# Designing a nanobody against an Ohtaekwangia helicase associated domain

The target is a helicase associated domain-containing protein from Ohtaekwangia sp.

Target sequence: QLLTKIGLNLSFSFQNVWTEKFQELVTFKKKFGHLQIPTTTTEYRPLHTWAKHQREAYHAGSISKDRYDLLDGIGFNWNPPTGRRKLKK

Starting nanobody, numbered sequentially along the chain: EVQLVESGGGVVQPGGSLRLSCVASRIILSLILNAWYRQTPGNQRDWLATILPNGDTIYADSVKGRFTVSRDNAKNTVYLQMNSLRPEDTALYYCRDFVNGYWGQGTLVTVSS

Modelled complex:
């Protein structure tokens, strides 16, 4: 098939999801001019969750420098302000 | 397995321009996230620019407006057009397949009078 090129298959097995989500994030920024991903629309909820996971990896010290550089390079906010519900303990 | 070969480096004067090429084998560049980096001795590699499978490009602030990435899918080649070069742009420049983690060998750019 046209889509079974070795490169596509290799990418799909390990980093296609990350690359696909990063591309969605770049597309979001170009469309809206910011990276404040809404939680209230079904369309963007998976991207919001993915972004949260990148922040968790960063704070845990487990994000690779490569992924950090790409996210930071587009102005990704590592410490969003409205996520501080821990204060309600 | 994947090979990335950078070329086009050389010596140029400040204010000059240079175009780097990255030719890939065993991978189709339009199907991966392809990025340019540079490194000076004793420092980590600095990310410069990325071209996405859909053709969108993103740039580090340090090179935005001076550097442009483009891709020729028929030649399986990515280019880095570098304009208004400064002495601080002197570095070894790398092309990278971000998805599979491969690096090229690098091409040296020297900006000096």
């Amino acid at each position: 098939q046209l889509l079974t090129k070795i490169g596509l298959n290799l990418s799909f097995s390990f980093q296609n999801v990350w690359t696909e989500k990063f591309q969605e994030l770049v597309t979001f920024k170009k469309k809206f001019g910011h990276l404040q991903i809404p939680t209230t629309t079904t369309e963007y909820r998976p991207l919001h969750t993915w972004a949260k996971h990148q922040r968790e990896a960063y704070h845990a010290g487990s994000i690779s420098k490569d992924r950090y550089d790409l996210l930071d390079g587009i102005g990704f906010n590592w410490n969003p302000p409205t996520g501080r519900r821990k204060l309600k303990k | 397995e994947v090979q990335l070969v950078e070329s086009g480096g050389g010596v140029v004067q400040p204010g000059g321009s240079l175009r780097l090429s990255c030719v890939a084998s065993r991978i189709i560049l339009s199907l991966i996230l392809n990025a340019w980096y540079r490194q000076t001795p004793g420092n980590q590699r600095d990310w410069l620019a990325t071209i996405l499978p859909n053709g969108d490009t993103i740039y580090a602030d340090s090179v935005k407006g001076r550097f442009t990435v483009s891709r020729d899918n028929a030649k399986n080649t990515v280019y880095l057009q570098m304009n208004s070069l400064r002495p601080e742009d002197t570095a070894l420049y790398y092309c990278r397949d971000f998805v599979n983690g491969y690096w090229g060998q690098g091409t040296l750019v020297t900006v000096s009078s």

Every structure and effect described here comes from computer prediction, not measurement.

## L33->M + V99->T

Q: What happens with methionine at position 33 in CDR1 and threonine at 99 in CDR3?

A: The pair is predicted to improve binding and becomes the baseline. M33 keeps leucine's contacts with target T19 and F22 but lets go of L70, which the binder's T50 now meets. Where V99 rested against target T19, T99 only grazes Q15, N16 and T19, a polar patch that may suit its hydroxyl. Next door, F98 gains contact with target T19 and a backbone hydrogen bond to Q15. Either substitution could be responsible.

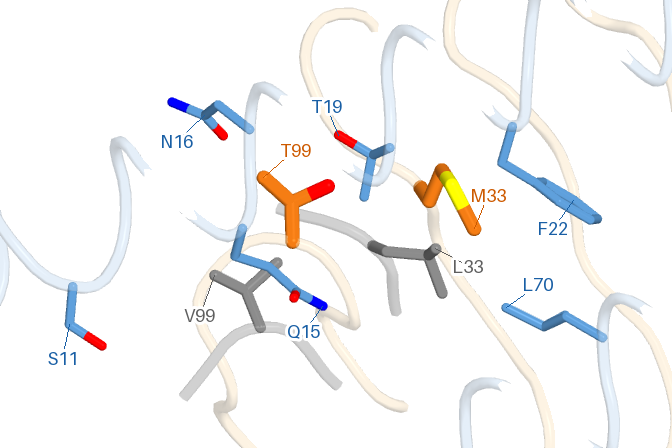
L33->M + V99->T near target Q15, T19, F22 and L70, with old side chains in gray, new ones in orange and target residues in blue. The close-ups each come from a single predicted structure, whose polar contacts are dashed; the text goes by what most predictions agree on, which may be fewer bonds.

## T50->D + N54->G

Q: How does CDR2 respond to an aspartate and a glycine?

A: The predicted effect is strongly negative, and no reliable pose emerges. In the baseline, T50 lies against target L70, while N54 skims Q23 and T27. A charge beside leucine could be costly, and glycine could loosen the loop, but without a pose these remain guesses.

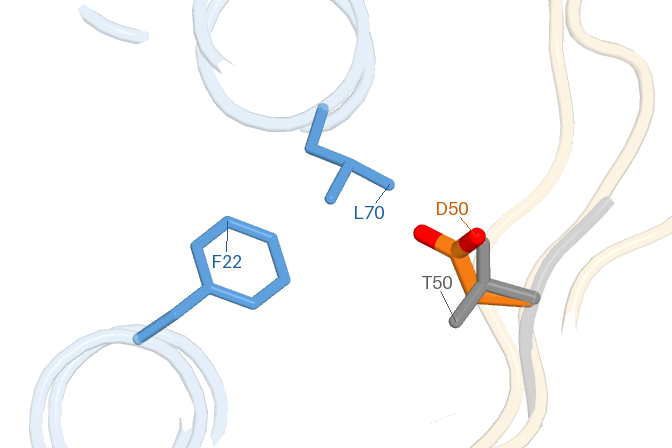
T50->D near target F22 and L70, with the variant laid onto the earlier design's pose.

## T99->S + G101->F

Q: What about serine at 99 and phenylalanine at 101, both in CDR3?

A: This variant is predicted to weaken binding sharply. S99 brushes the same target residues as threonine, and position 101 has no lasting contact before or after. Binder F98 loses its backbone hydrogen bond to target Q15. The contacts explain little of so large a drop, though either substitution might alter the loop's shape.

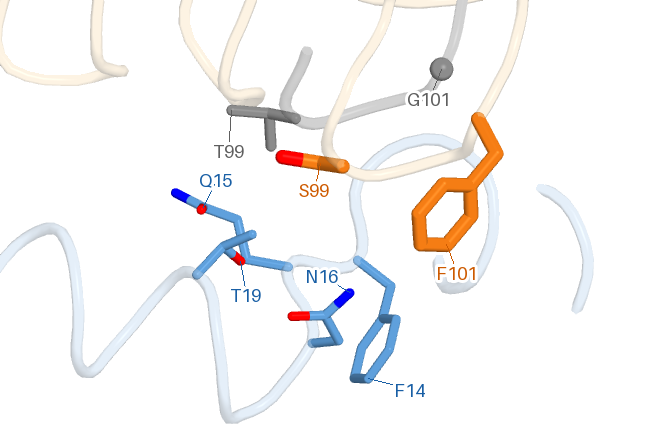
T99->S + G101->F near target F14, Q15, N16 and T19.

## I32->V + P53->V

Q: What do valines at 32 in CDR1 and 53 in CDR2 do?

A: They are predicted to be advantageous, and both join the baseline. Position 32 makes no steady contact either way. P53 leaned on target Q23, whereas V53 forms a backbone hydrogen bond with it, plausibly because valine has the backbone NH that proline lacks. Binder N54 also bonds to Q23, and I58 reaches target V26. The gain comes despite losing the binder's T50 contact with L70 and its F98 bond to Q15.

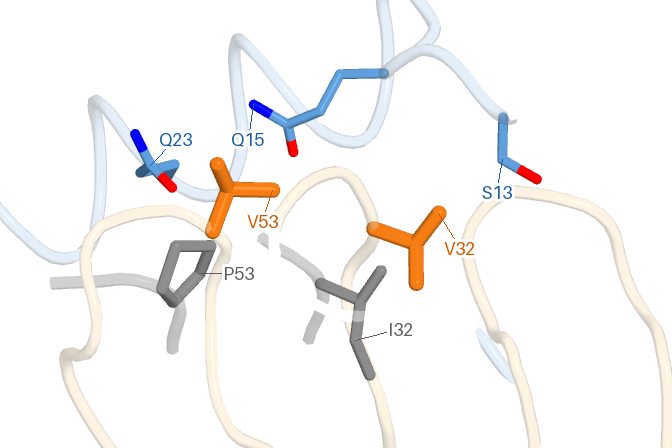
I32->V + P53->V near target S13, Q15 and Q23.

## I28->Q + I58->V

Q: What follows from glutamine at 28 in CDR1 and valine at 58 in CDR2?

A: The pair is predicted to be tolerated, with little change, and the baseline stays. Neither residue at 28 engages the target steadily. The shorter V58 keeps isoleucine's hydrophobic contacts with target V26 and I74 but misses F22. Meanwhile, binder F98 recovers its bond to target Q15.

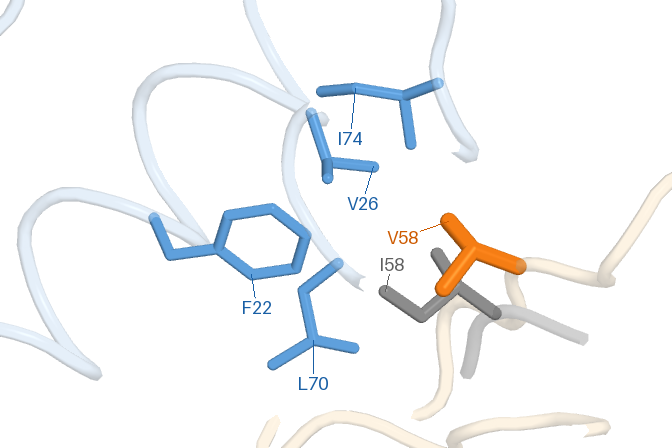
I58->V near target F22, V26, L70 and I74.

## L52->I + D56->I

Q: How does CDR2 fare with isoleucine at both 52 and 56?

A: The substitutions are predicted to strengthen binding, making this the new baseline. I52 keeps target Q23 and V26 but gives up F22. Position 56 trades aspartate's salt bridge with target K30 for packing against V26, T27 and K30. Covering their nonpolar atoms may be worth more than the charge pair, although I52 could also contribute. Binder M33 and V53 now nestle against target Q23, and N54 moves its hydrogen bond from Q23 to T27.

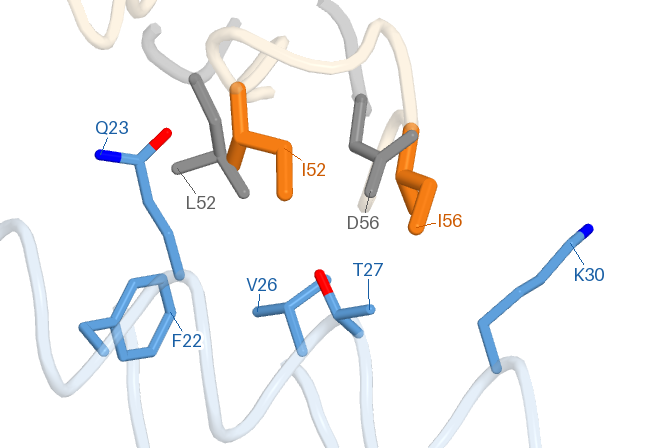
L52->I + D56->I near target F22, Q23, V26, T27 and K30.

## I52->S + T99->S

Q: What is the effect of serines at 52 in CDR2 and 99 in CDR3?

A: They are predicted to impair binding severely. S52 retains target Q23 but loses V26, and the binder's I56 and I58 lose T27 and V26 respectively. A small polar residue probably leaves this hydrophobic cluster underfilled. S99 still makes only faint contacts, now including target F12, and may share the blame.

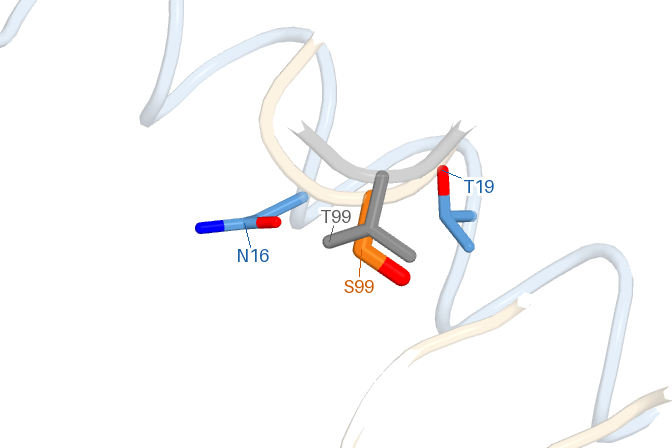
T99->S near target N16 and T19.

## I52->M + R96->Y

Q: And methionine at 52 in CDR2, with tyrosine at 96 in CDR3?

A: The variant is predicted to be very damaging. M52 adds target F22 to its contacts, but neighboring I56 loses V26 and T27, and binder M33 loses Q23. Y96 touches and hydrogen-bonds to target D66, replacing arginine's salt bridge. Both the missing charge and the disturbed CDR2 packing are plausible causes.

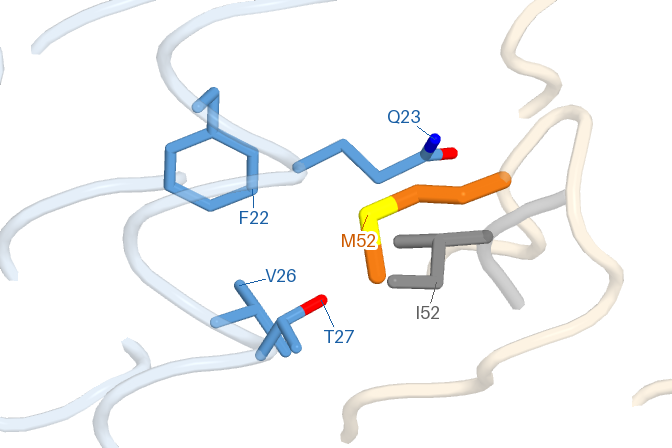
I52->M near target F22, Q23, V26 and T27.

## F98->P + N100->H

Q: How does CDR3 take proline at 98 and histidine at 100?

A: Predicted binding weakens greatly. The baseline's F98 has a backbone hydrogen bond to target Q15 and lies against W18, T19, D66 and L70, of which proline keeps only L70. Whereas N100 just grazed target F12, H100 meets S13 and F14 and bonds to the F14 backbone. The pose shifts, and the new contacts apparently cannot make up for those lost.

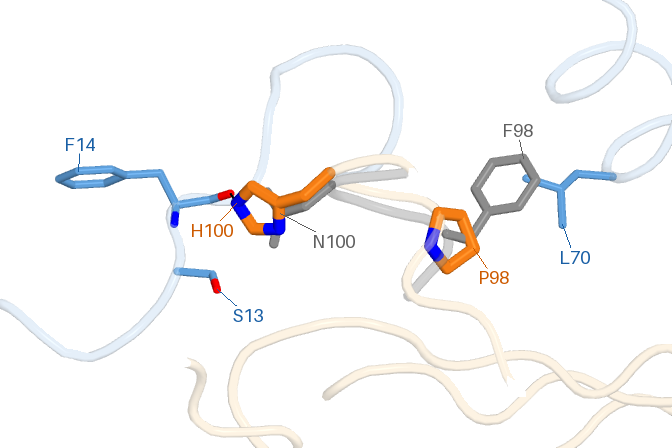
F98->P + N100->H near target S13, F14 and L70, with the old binder laid onto the new pose.

## I52->T + I56->Q

Q: What if both of these CDR2 isoleucines become polar?

A: The predicted effect is negative. T52 gains a hydrogen bond to target Q23 but loses V26, while Q56 gains one to T27 but loses K30. Binder M33 and V53 no longer pack against Q23, though N54 returns to it. Hydrogen bonds seem a poor exchange for nonpolar packing here, perhaps because water already satisfies these polar groups.

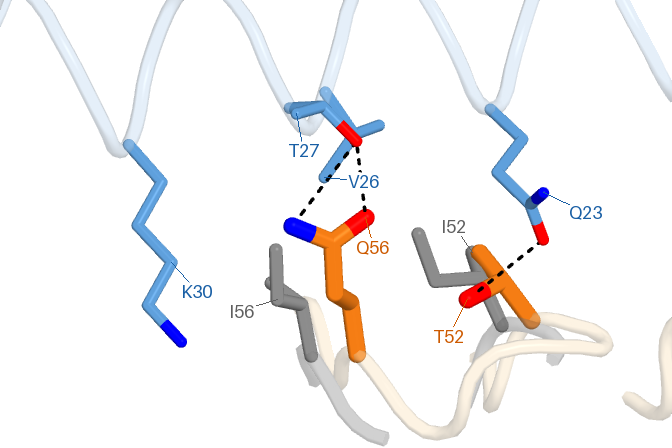
I52->T + I56->Q near target Q23, V26, T27 and K30.

## F98->L + T99->S

Q: What comes of leucine at 98 and serine at 99 in CDR3?

A: Together they are predicted to impair binding heavily. L98 preserves the backbone bond to target Q15 and the L70 contact, but not those with W18, T19 or D66. Leucine is hydrophobic, yet probably cannot span what the ring covers. S99 slips from target N16, and framework R45 loses its backbone bond to target K65.

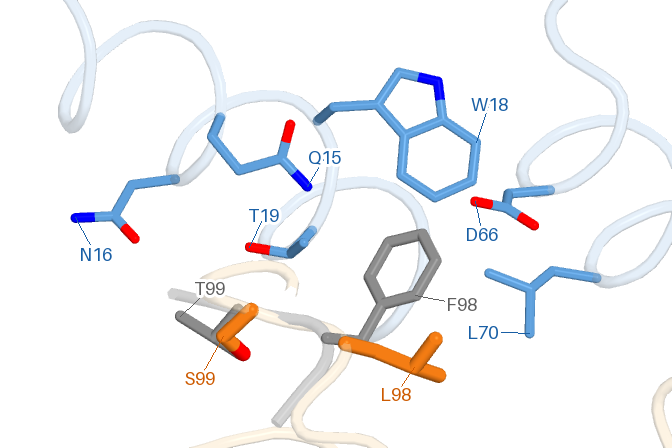
F98->L + T99->S near target Q15, N16, W18, T19, D66 and L70.

## I56->F + T99->R

Q: How do phenylalanine at 56 in CDR2 and arginine at 99 in CDR3 perform?

A: The predicted effect is large and negative. F56 keeps target T27 and K30 but loses V26, while binder T57 gains a backbone bond to K30. R99 skims target F12, Q15 and N16, leaving T19. Binder F98 loses target W18 and D66, suggesting that a bulky neighbor may unseat it.

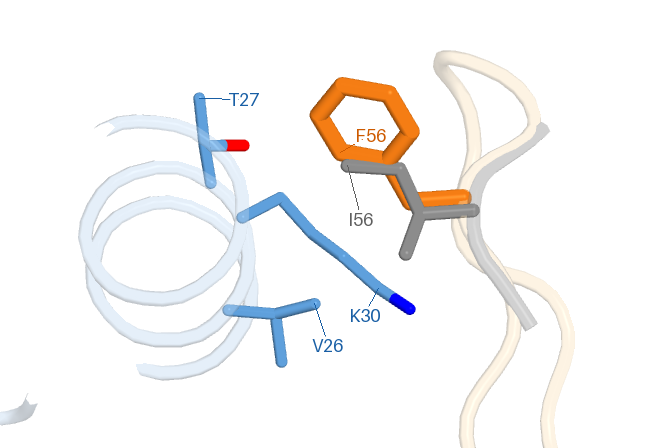
I56->F near target V26, T27 and K30.

## V53->Y + R96->H

Q: What do tyrosine at 53 in CDR2 and histidine at 96 in CDR3 bring?

A: They are predicted to weaken binding. Y53 keeps valine's backbone bond and packing with target Q23. H96, shorter than arginine and mostly uncharged, loses the salt bridge to target D66 and finds no steady partner, making it the likelier cause.

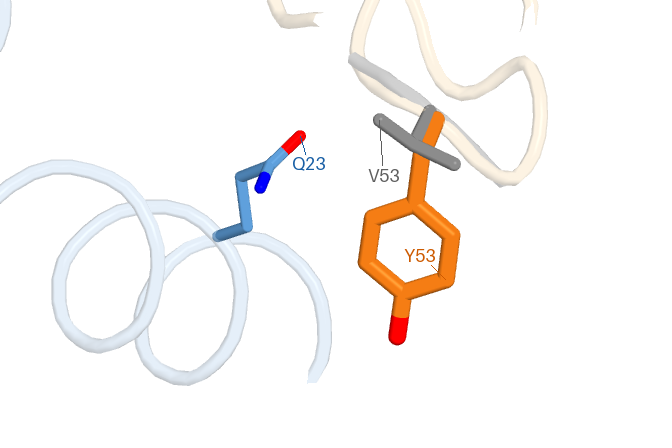
V53->Y beside target Q23.

## R96->Y + F98->L

Q: What happens when tyrosine at 96 meets leucine at 98 in CDR3?

A: The combination is predicted to be highly damaging. Y96 offers target D66 only a glancing touch in place of the salt bridge. L98 again holds target Q15 and L70 while losing W18, T19 and D66. Both substitutions thus loosen the modelled grip on the same aspartate.

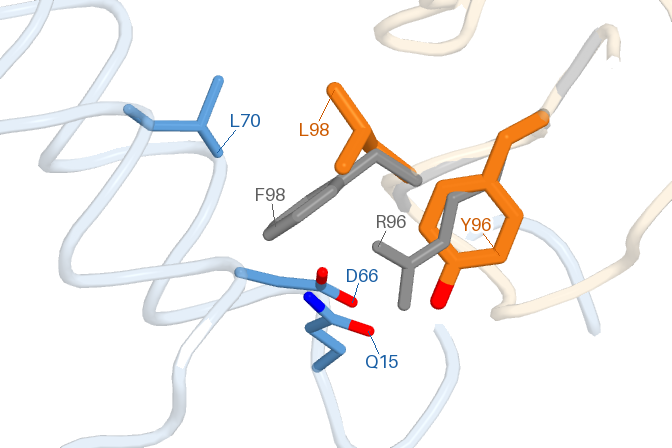
R96->Y + F98->L near target Q15, D66 and L70, with the old binder laid onto the new pose.

## I58->N + F98->S

Q: How does the binder respond to asparagine at 58 in CDR2 and serine at 98 in CDR3?

A: Predicted binding falls steeply. N58 keeps target I74 but loses F22 and V26, and all that remains of F98's contacts is a light touch on T19. Framework Y37 gains a hydrogen bond to target D66, evidently too little to offset thinner packing at both hydrophobic patches.

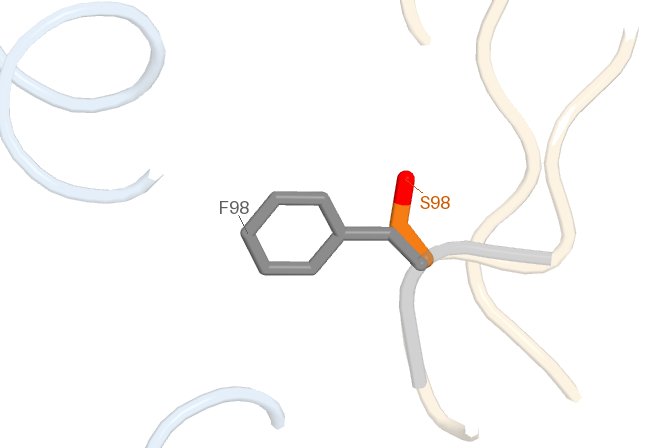
F98->S, with the old binder laid onto the new pose and no target residue close enough to draw.

## I56->S + I58->P

Q: What about serine at 56 and proline at 58 in CDR2?

A: This pair is predicted to impair binding. S56 loses target T27 and scarcely reaches V26 and K30. P58 keeps target V26 and I74 but not F22. Since V58 showed the same pattern in a tolerated variant, serine is the stronger suspect, though proline could also strain the backbone.

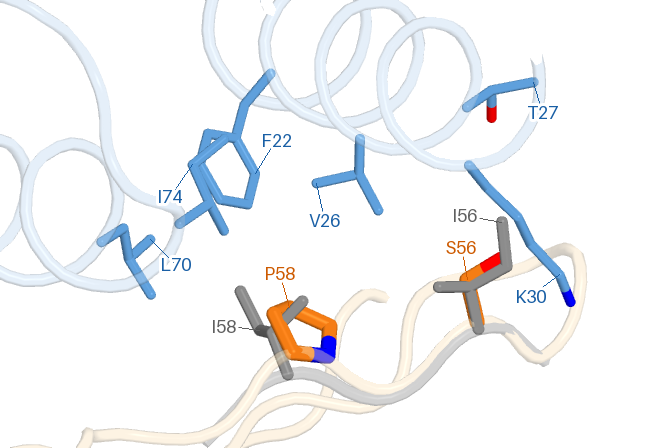
I56->S + I58->P near target F22, V26, T27, K30, L70 and I74.

## I58->H + R96->L

Q: What results from histidine at 58 in CDR2 and leucine at 96 in CDR3?

A: The variant is predicted to weaken binding substantially. H58, like asparagine, keeps only target I74, suggesting that polar side chains fit poorly beside F22 and V26. L96 cannot form the salt bridge to target D66. Framework R45 takes over that pairing and F98 shifts its packing from target T19 to Q15, without rescuing the design.

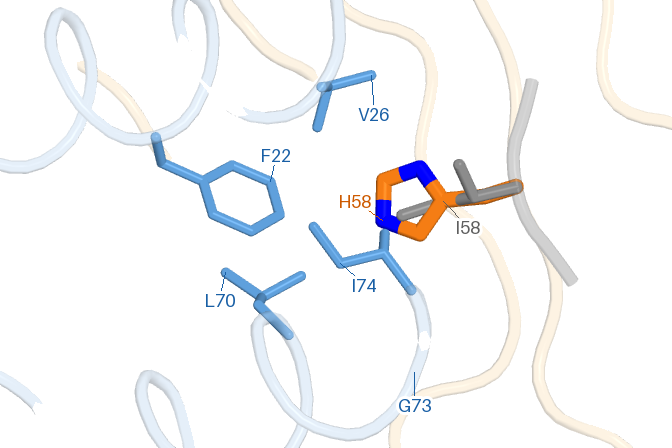
I58->H near target F22, V26, L70, G73 and I74.

## F98->L + T99->N

Q: How does CDR3 fare with leucine at 98 and asparagine at 99?

A: The predicted effect is sharply negative. Of F98's contacts, only target L70 survives, and N99 settles against T19 in place of threonine's faint touches. The pose shifts, and framework Q44 and R45 both release target K65. The ring may help set how the whole binder sits.

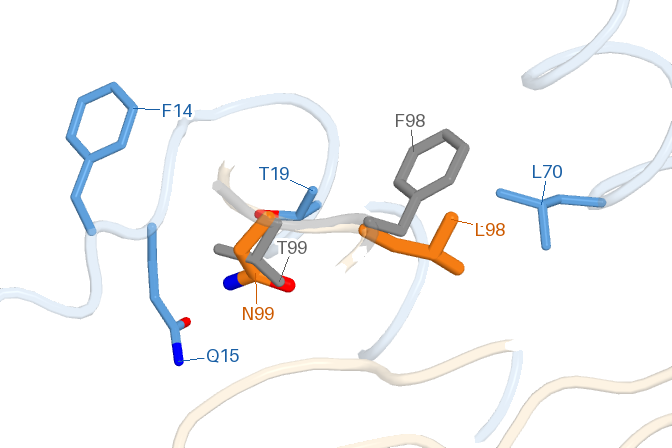
F98->L + T99->N near target F14, Q15, T19 and L70, with the old binder laid onto the new pose.

## Y59->L + T99->A

Q: What do leucine at 59 in CDR2 and alanine at 99 in CDR3 do?

A: They are predicted to be severely damaging. L59 loses tyrosine's slight contact with target G73, and A99 leaves Q15, N16 and T19, merely brushing F12. Binder F98 loses target W18 and T19, and framework W47 loses L70. Both positions may matter mainly by supporting other residues.

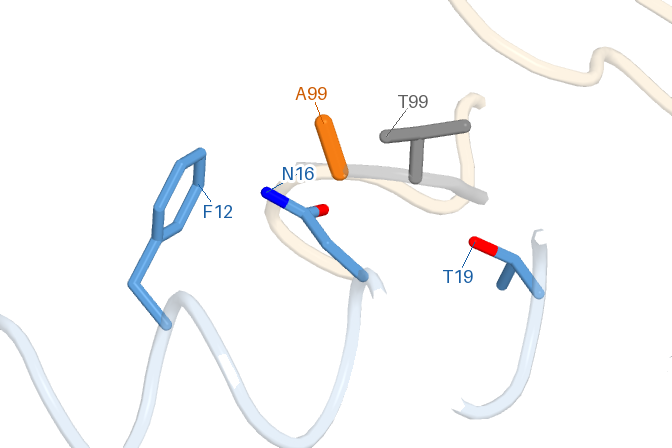
T99->A near target F12, N16 and T19.

## The final design

The best design overall is the baseline reached with L52->I + D56->I, which also carries L33->M + V99->T and I32->V + P53->V. It is predicted to bind far better than the starting nanobody, and its interface is modelled with confidence.

Final sequence: EVQLVESGGGVVQPGGSLRLSCVASRIILSLVMNAWYRQTPGNQRDWLATIIVNGITIYADSVKGRFTVSRDNAKNTVYLQMNSLRPEDTALYYCRDFTNGYWGQGTLVTVSS

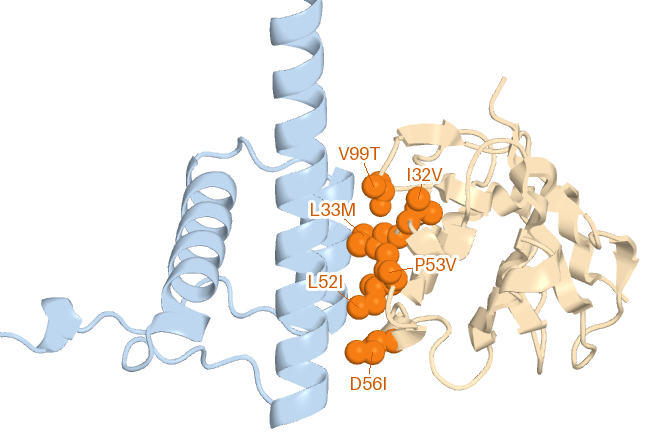
The final complex, with the target in pale blue, the binder in pale orange and side chains that differ from the start as orange spheres.

## What this target wants from a binder

Substitutions were always tested in pairs, so single-position preferences are inferences.

Along the target helix bearing F22, Q23, V26, T27 and K30, the predictions favor aliphatic side chains: the binder's I52, I56 and I58, with M33 alongside. I58 also reaches target I74, and valine appears acceptable in its place. Binder V53 and N54 add hydrogen bonds to target Q23 and T27.

In CDR3, the predictions favor an aromatic F98 spanning target W18, T19, D66 and L70, and a positively charged R96 paired with D66. They also favor keeping T99, since every variant replacing it fares much worse despite its light contacts. In the framework, W47 covers target D69, L70 and G73, while Q44 and R45 hold K65.

The predictions argue against polar residues at binder positions 52, 56 and 58, smaller side chains at 98 and loss of the charge at 96, even when a new hydrogen bond comes in exchange.